Engineer: The target is the plasmid stabilization system protein from Eubacteriales, and the binder is an 81-residue minibinder.
Target sequence: MGKVEYSPKAQEDLWKIRAYIIENFGIDTAQKALVKITASINRLGEYPLLGVSLSKMFDVSTDYMYLFCGKNYVFYRIEGNIVKVVRVLNEQQDFLRVLFEIYIDSDEDEDQ
Starting binder sequence: QIDWEDDEEIIEYMFGAIRVERLARRAIGKRVTVRIPRDGGEPSTTLSFRASPESIAELRAELRAELQARLARRDARRAAQ

Modelled complex:
């Protein structure tokens, strides 16, 4: 019924997740983790509305959604019968912080 | 054929914006400086403020406005195809 397509960056995201788990925990653990992630994504093909609308995060009308799977956010949108997976990002990645160049001055807390 | 670049750029912005807002909420009472990036090489907006519920609401409004602009440009590009 429904189909799933992956963006080029989503494919890279999954490959990097696999490589990280292999390096730190071994091939068997990586296989199990990737099976779990891809099974959850395949379920979106049948049930595209399982995820949460990103409209709720900013009160903005958008067709983007996410599904939280373990430590990973699966970001996607629905186009007709196709679930288009855009990115698979873990919540500990902070690579986008450089884009916003945020700086917080913590010296203001020195009263005791 | 498929405009994944728009999708990928918007998701990267959204994921970063959520985290920026979270960091600011953890910094109540501290000075925060943040750059709001724009796509297409447009000039960014830099905000500097003392974190408070009011200034964080203003930050969220700016983050939201840029997200809306990115979505509108994506929708315009899709309609032109």
């Amino acid at each position: 019924m429904g189909k799933v397509e992956y963006s080029p960056k989503a494919q890279e995201d999954l490959w990097k997740i696999r490589a990280y788990i292999i390096e730190n925990f071994g091939i068997d653990t990586a296989q199990k983790a990737l099976v779990k992630i891809t099974a959850s994504i395949n379920r979106l093909g049948e049930y595209p509305l399982l995820g949460v609308s990103l409209s709720k995060m900013f009160d903005v009308s958008t067709d983007y959604m996410y599904l939280f799977c373990g430590k990973n956010y699966v970001f996607y949108r629905i186009e007709g019968n196709i679930v288009k997976v855009v990115r698979v990002l873990n919540e500990q990645q902070d690579f986008l912080r450089v884009l916003f160049e945020i700086y917080i001055d913590s010296d203001e807390d020195e009263d005791q | 054929q498929i405009d994944w670049e728009d999708d990928e750029e918007i998701i990267e912005y959204m994921f970063g914006a959520i985290r920026v807002e979270r960091l600011a909420r953890r910094a109540i009472g501290k000075r925060v400086t943040v750059r709001i990036p724009r796509d297409g090489g447009e000039p960014s907006t830099t905000l500097s403020f003392r974190a408070s519920p009011e200034s964080i609401a203003e930050l969220r409004a700016e983050l939201r406005a840029e997200l809306q602009a990115r979505l509108a440009r994506r929708d315009a590009r899709r309609a032109a195809q």

Analyst: The structures and binding verdicts here all come from computation; none has been measured at the bench.

Engineer: The first variant is I11→V/I18→M/Q68→L, with two swaps in the binder's first helix and one in its second. What is the effect on binding to the target?

Analyst: Binding is predicted to improve, so all three swaps carry forward into the current lead. V11 keeps I11's contacts with the target's Y64, F75, V86 and R87. M18 stays against the target's M57 and F58 and adds F75. L68 still meets the target's V60, as Q68 did, and a nonpolar side chain probably suits that valine better. The swaps come together, so none can be credited alone.

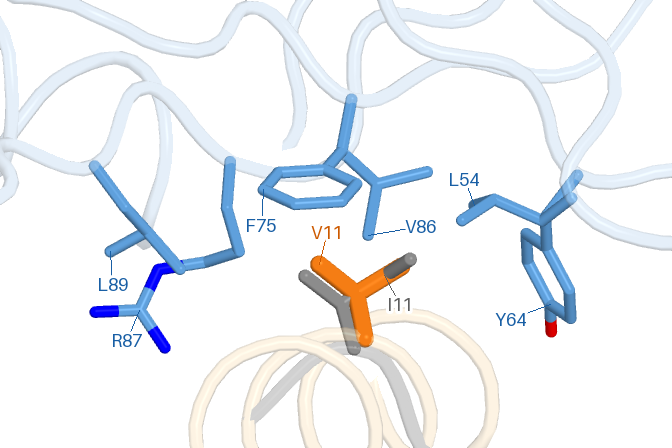
Close-up of I11→V near the target's Y64, F75, V86 and R87, with the old side chain gray, the new one orange and the target blue. In every panel, a dashed line is a polar contact in that particular model; the text goes by what most predictions agree on, which may be fewer bonds.

Engineer: Next is Y13→E/G16→E/R50→L: two positions in the first helix and one in the second strand. Stronger binder, weaker binder or no change?

Analyst: Weaker binder, by prediction, so the current lead stays. Y13 rests on the target's F100, and E13 still touches it. E16 gains hydrogen bonds to the backbone of the target's L99 and F100, where G16 made almost no contact. R50 sits loosely near the target's E108 and E110, and L50 loses even that. A likely reason is that a charged glutamate is a poorer partner for F100 than an aromatic ring.

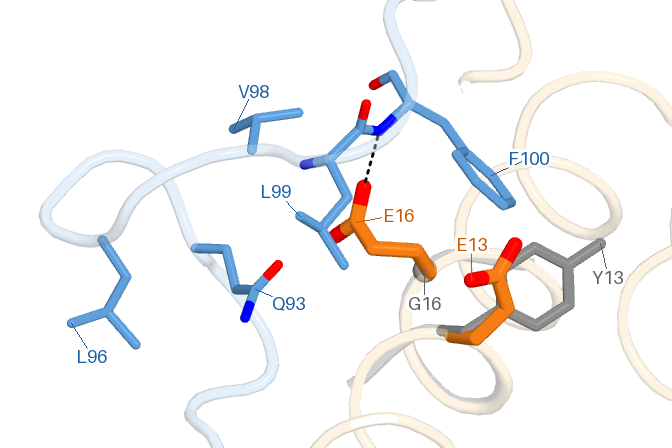
Close-up of Y13→E and G16→E, with the target's L96, L99 and F100 among the residues drawn.

Engineer: M14→L/F15→Q/L63→M alters two neighbors in the first helix and one residue in the second. Does it make the association less stable?

Analyst: Yes, the complex is predicted to be less stable, and the variant is dropped. L14 keeps the target's F58 and Y64 but loses L54. F15 sits among the target's Y73, F75, L89, N90, E91 and L96; Q15 keeps only F75, L89 and L96. M63 gains contact with the target's F100, which evidently doesn't compensate. Polar glutamine is probably a poor match for this largely nonpolar, aromatic site.

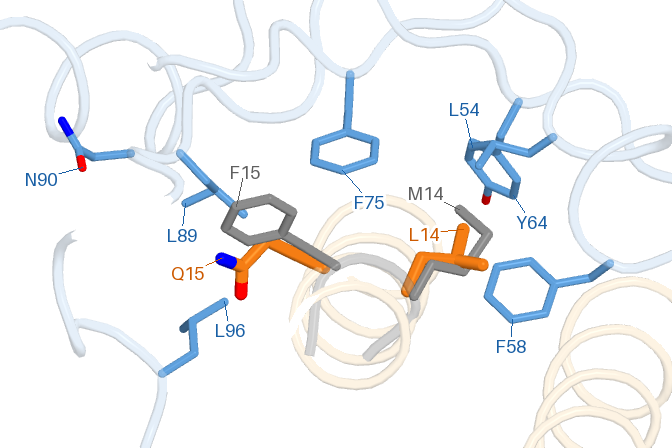
Close-up of M14→L and F15→Q, with the target's L54, F58, Y64, F75 and L89 among the residues drawn.

Engineer: W4→Q/Y13→I/G16→L is all in the first helix. How does it affect binding?

Analyst: Binding is predicted to suffer badly, so the lead is unchanged. W4 covers the target's E5, Y6, S7, P8, K84, V85 and V86, while Q4 keeps only P8. Nearby, the binder's E8 loses its hydrogen bonds to S7 and to the backbone of K9. I13 lets go of the target's F100, although L16 picks it up along with I102. Glutamine probably can't replace tryptophan's broad aromatic surface, though the three swaps aren't separated.

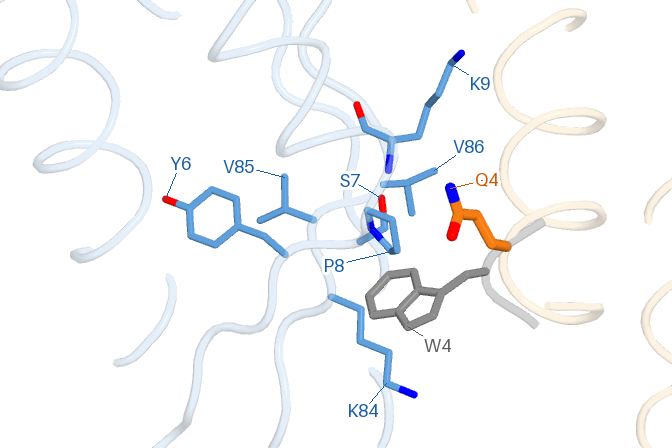
Close-up of W4→Q, with the target's Y6, S7, P8, K84 and V86 among the residues drawn.

Engineer: F15→Y/R31→M pairs a first-helix position with one in the first strand. Which bin: stronger, weaker or no change?

Analyst: No change is predicted, and the lead stands. Y15 still packs against the target's Y73, F75, L89, N90 and L96, and adds hydrogen bonds to the backbone of N90 and E91. Residue 31 pairs with the target's D105 backbone to backbone, before and after. Tyrosine probably works here because it keeps the aromatic ring.

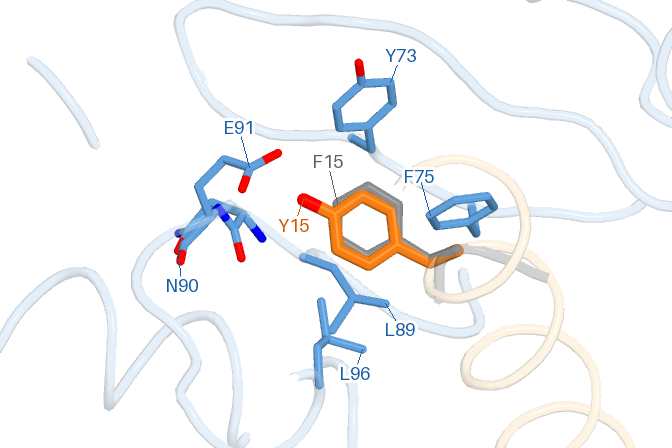
Close-up of F15→Y, with the target's Y73, F75, L89, N90, E91 and L96 drawn.

Engineer: What about E12→K/F15→K/A27→E, with two swaps in the first helix and one in the loop after it? Is the association less stable?

Analyst: Yes, it is modelled as less stable, and the lead stays put. E12 forms a salt bridge with the target's R87; K12 loses it while still touching F95 and L99. K15 retains F75 and L89 and reaches F95, but gives up Y73, N90, E91 and L96. E27 still meets the target's I104, as A27 did. Placing a positive lysine where a glutamate paired with R87 probably hurts, though F15→K may matter as much.

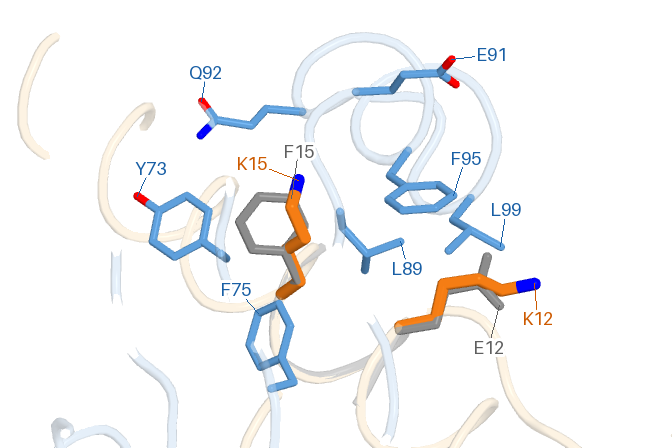
Close-up of E12→K and F15→K, with the target's Y73, F75, L89, F95 and L99 among the residues drawn.

Engineer: V11→Y/A17→G/R50→K has two first-helix swaps and one in the second strand. What does it do to binding?

Analyst: Binding is predicted to suffer badly, and the variant is set aside. Y11 gains the target's L54 and hydrogen bonds to the backbone of M65 and Y76, but loses R87. G17 has only slight contact with the target's F58, where A17 packed firmly. The binder's W4 also loses E5 and V85. The larger tyrosine may be crowding its surroundings, but the contacts can't separate its effect from that of A17→G.

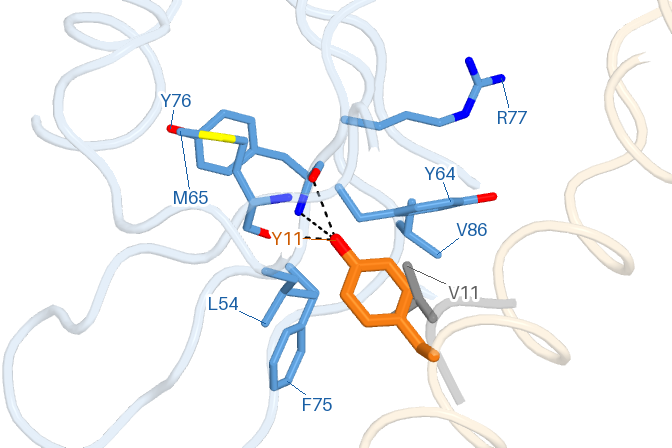
Close-up of V11→Y, with the target's L54, Y64, M65, F75, Y76 and V86 among the residues drawn.

Engineer: A24→V/L63→I puts one swap in each helix. Stronger binder, weaker binder or no change?

Analyst: Stronger binder, by prediction, so both swaps join the current lead. I63 settles against the target's F58, whereas L63 only grazed F100. V24 comes just within reach of the target's I102, where A24 had no contact. The binder's R64 loses a hydrogen bond to F58's backbone. Extra nonpolar contact at F58 may help, but the gain can't be assigned to either swap.

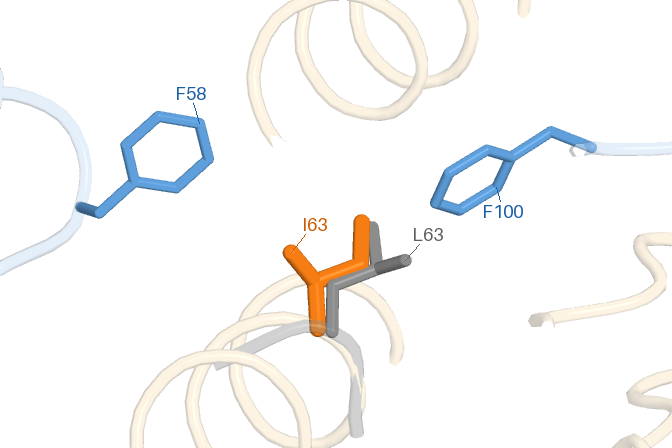
Close-up of L63→I, with the target's F58 and F100 drawn.

Engineer: On that new lead, consider Y13→F/R26→E/R60→M: two first-helix positions and one in the second helix. Is the association less stable?

Analyst: No, its predicted stability is about the same, and the lead holds. F13 rests on the target's F100 just as Y13 did. Residue 26 has no lasting target contact either way. R60 gives up a hydrogen bond to the backbone of the target's M57, while M60 packs against F58. That looks like an even trade of a polar contact for a nonpolar one.

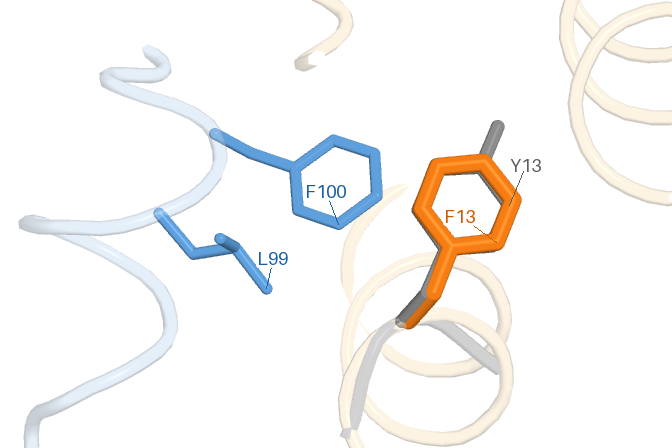
Close-up of Y13→F, with the target's L99 and F100 drawn.

Engineer: D6→N/F15→I/R64→L has two swaps in the first helix and one in the second. How does binding respond?

Analyst: Binding is predicted to suffer badly, so nothing carries forward. I15 keeps the target's F75 and L89 and gains F95, but loses Y73, N90, E91 and L96. R64 had a salt bridge with the target's D59; L64 touches F58 instead. N6 stays at the margin near Y64, like D6. Isoleucine is nonpolar but has no aromatic ring, which may be why it falls short at 15, though losing R64's charge could contribute.

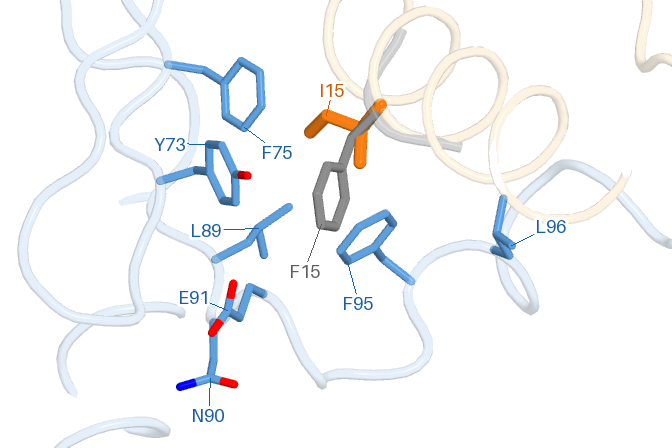
Close-up of F15→I, with the target's Y73, F75, L89, N90, E91, F95 and L96 drawn.

Engineer: Y13→F/L23→Q/A69→V: two in the first helix, one in the second. Which bin?

Analyst: No change, by prediction, and the lead remains. F13 keeps the target's F100, and Q23 keeps I102. Residue 69 has no steady contact in either form. The binder's V32 loses I102, at no visible cost. Position 23 probably tolerates a polar side chain because its contact is so limited.

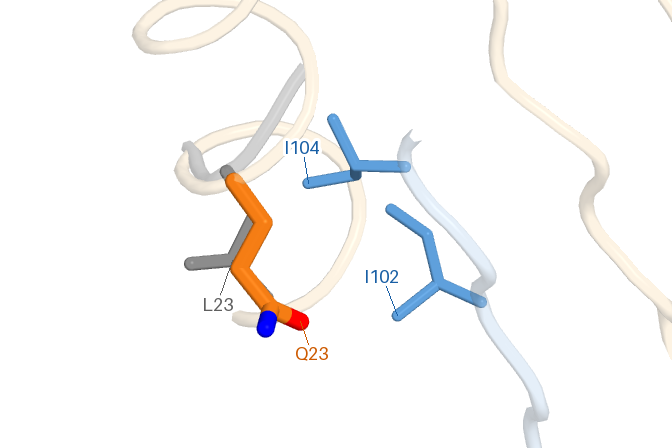
Close-up of L23→Q, with the target's I102 and I104 drawn.

Engineer: L71→Q/R74→M changes two positions in the second helix. Does that make the association less stable?

Analyst: Yes, the model has it less stable, and the lead is kept. L71 packs against the target's V60, T62 and Y64; Q71 replaces all that with a hydrogen bond to S61's backbone. R74 makes a salt bridge with the target's D63 and a hydrogen bond to Y64, while M74 merely grazes Y64. Uncharged methionine can't pair with D63, a probable part of the loss, but the two swaps aren't separated.

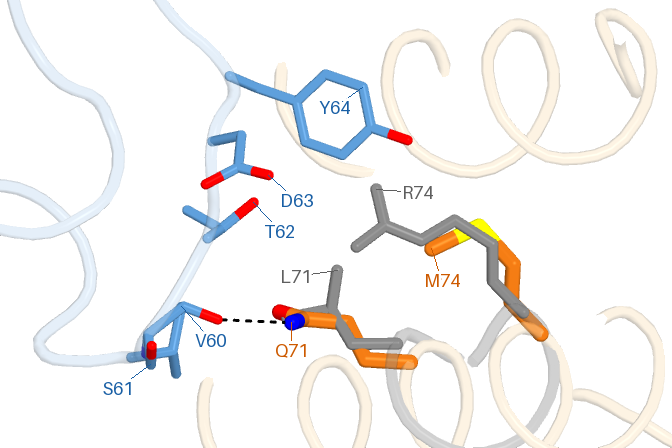
Close-up of L71→Q and R74→M, with the target's V60, S61, T62, D63 and Y64 drawn.

Engineer: Q1→S/L23→Q/A69→V touches the binder's first residue and both helices. What is the effect?

Analyst: Binding is predicted to be unaltered, and the lead stays. Q23 again holds the target's I102, while residues 1 and 69 have no lasting contact before or after. With so little changed at the interface, a flat result is unsurprising.

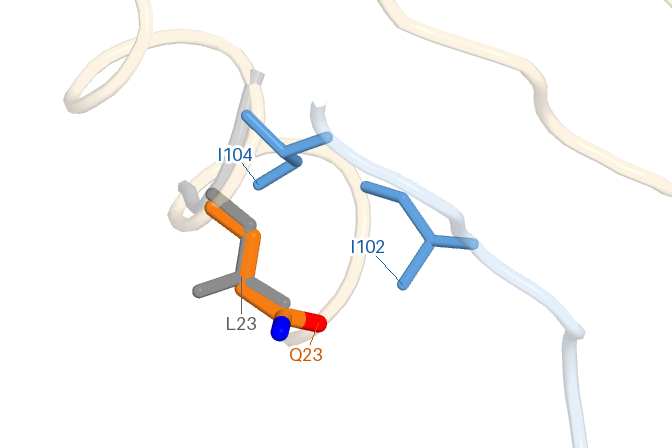
Close-up of L23→Q in this variant, with the target's I102 and I104 drawn.

Engineer: L23→M/G29→V/R78→H spans the first helix, first strand and second helix. Stronger, weaker or no change?

Analyst: Weaker binder, by prediction, so the lead is unchanged. M23 keeps the target's I102 and even gains I104. Residue 29 touches nothing on the target in either form. R78 sits near the target's R77, a like charge, and H78 has no lasting contact. Elsewhere, the binder's E8 loses R87 and L71 loses V60. These contacts don't clearly explain the drop.

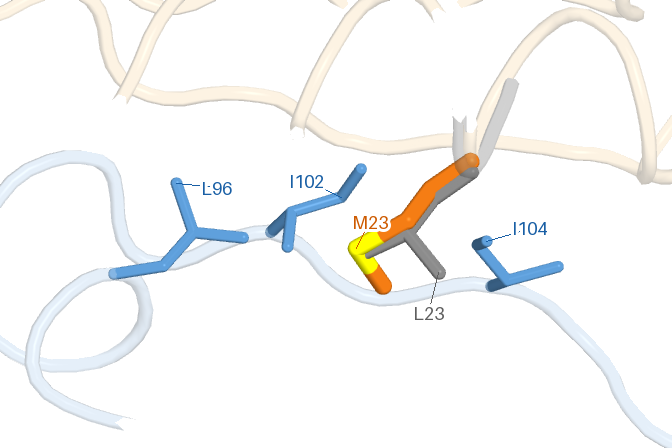
Close-up of L23→M, with the target's L96, I102 and I104 drawn.

Engineer: I2→P/R60→M has one swap near the start of the first helix and one in the second. Is the association less stable?

Analyst: No, predicted stability is about the same, and the lead stands. Residue 2 has no steady target contact as isoleucine or proline. M60 again exchanges the hydrogen bond to M57's backbone for packing on the target's F58, apparently another balanced trade.

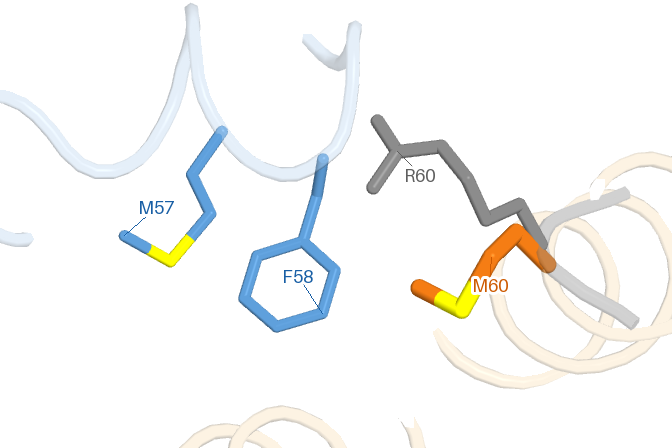
Close-up of R60→M, with the target's M57 and F58 drawn.

Engineer: Q1→M/F15→Y changes the first residue and a first-helix position. How does binding fare?

Analyst: Binding is predicted to be unaltered, so the lead stays. Y15 holds the target's Y73, F75, L89 and N90, exchanges L96 for F95, and again hydrogen-bonds to the backbone of N90 and E91. Residue 1 remains out of contact. Keeping an aromatic ring at 15 probably preserves the fit.

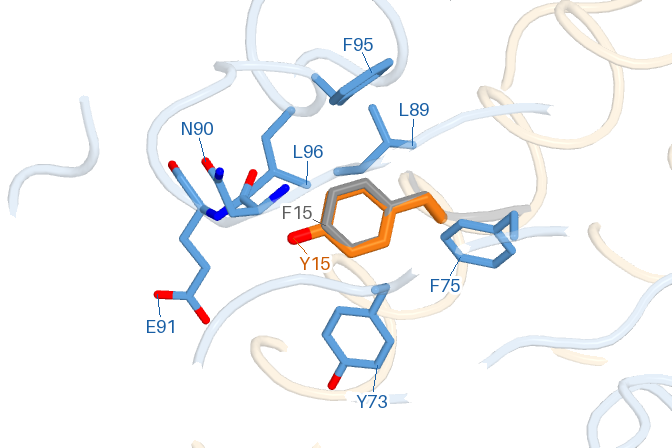
Close-up of F15→Y in this variant, with the target's Y73, F75, L89, N90, E91, F95 and L96 drawn.

Engineer: Y13→F/S48→T/R60→M places one swap in each helix and one in the second strand. Which bin?

Analyst: No change is predicted, and the lead is kept. F13 retains the target's F100, and M60 makes the same exchange of M57's backbone for F58. Residue 48 has no target contact in either form. Phenylalanine probably serves at 13 because the aromatic ring remains.

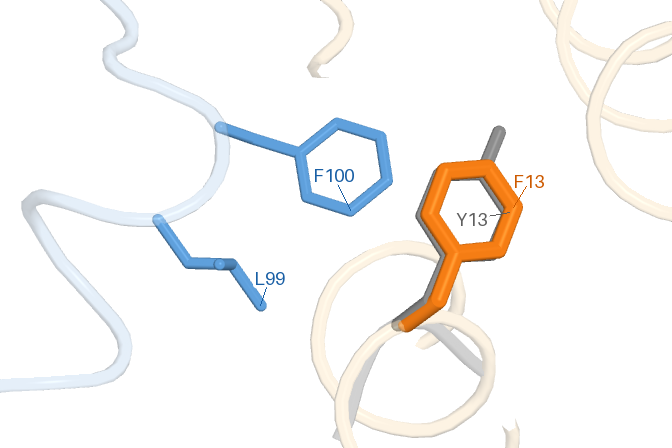
Close-up of Y13→F in this variant, with the target's L99 and F100 drawn.

Engineer: F15→Q/A27→W combines a first-helix swap with one in the following loop. Is the association less stable?

Analyst: Yes, it is predicted to be much less stable, and the variant is dropped. Q15 keeps only the target's F75 and L89. W27 holds I104 and gains I102, but the binder's L23 and V32 both lose I102, and A17 loses F100. Polar glutamine again seems a poor substitute for phenylalanine, though W27 may share the blame.

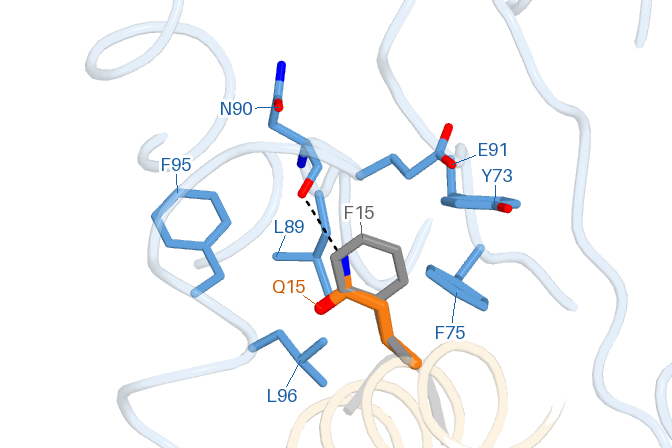
Close-up of F15→Q in this variant, with the target's Y73, F75, L89, N90, E91, F95 and L96 drawn.

Engineer: That completes the set. Which design finishes best?

Analyst: The A24→V/L63→I variant, built on I11→V/I18→M/Q68→L. It is predicted to bind better than the starting design.
Final binder sequence: QIDWEDDEEIVEYMFGAMRVERLVRRAIGKRVTVRIPRDGGEPSTTLSFRASPESIAELRAEIRAELLARLARRDARRAAQ

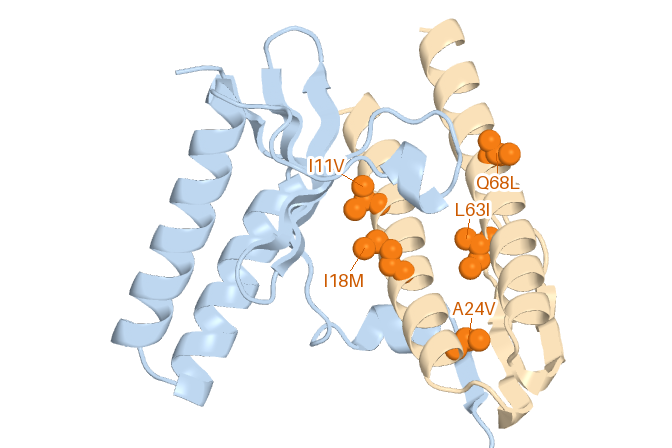
The whole final complex, with the target pale blue, the binder pale orange and the side chains that differ from the start shown as orange spheres.

Engineer: What does this target want from a binder?

Analyst: The predictions favor an aromatic side chain at 15, set among the target's Y73, F75 and L89. Phenylalanine and tyrosine score alike, while every variant with glutamine, lysine or isoleucine there is weaker, always alongside other swaps. At 13, tyrosine and phenylalanine both suit F100; glutamate and isoleucine appear only in weaker variants. Tryptophan at 4 is worth keeping for its broad contact, and a compact valine at 11 looks safer than tyrosine.

Charge should complement the target: E12 pairs with R87, R64 with D59, and R74 with D63. Variants that remove these pairings are weaker, though never tested alone. Nonpolar residues at 18, 63, 68 and 71 suit the target's F58, V60 and nearby residues.

Positions 23 and 60 are more forgiving: glutamine at 23 and methionine at 60 are predicted to be neutral. Avoid polar replacements in the aromatic site, lost salt bridges and extra bulk at 11.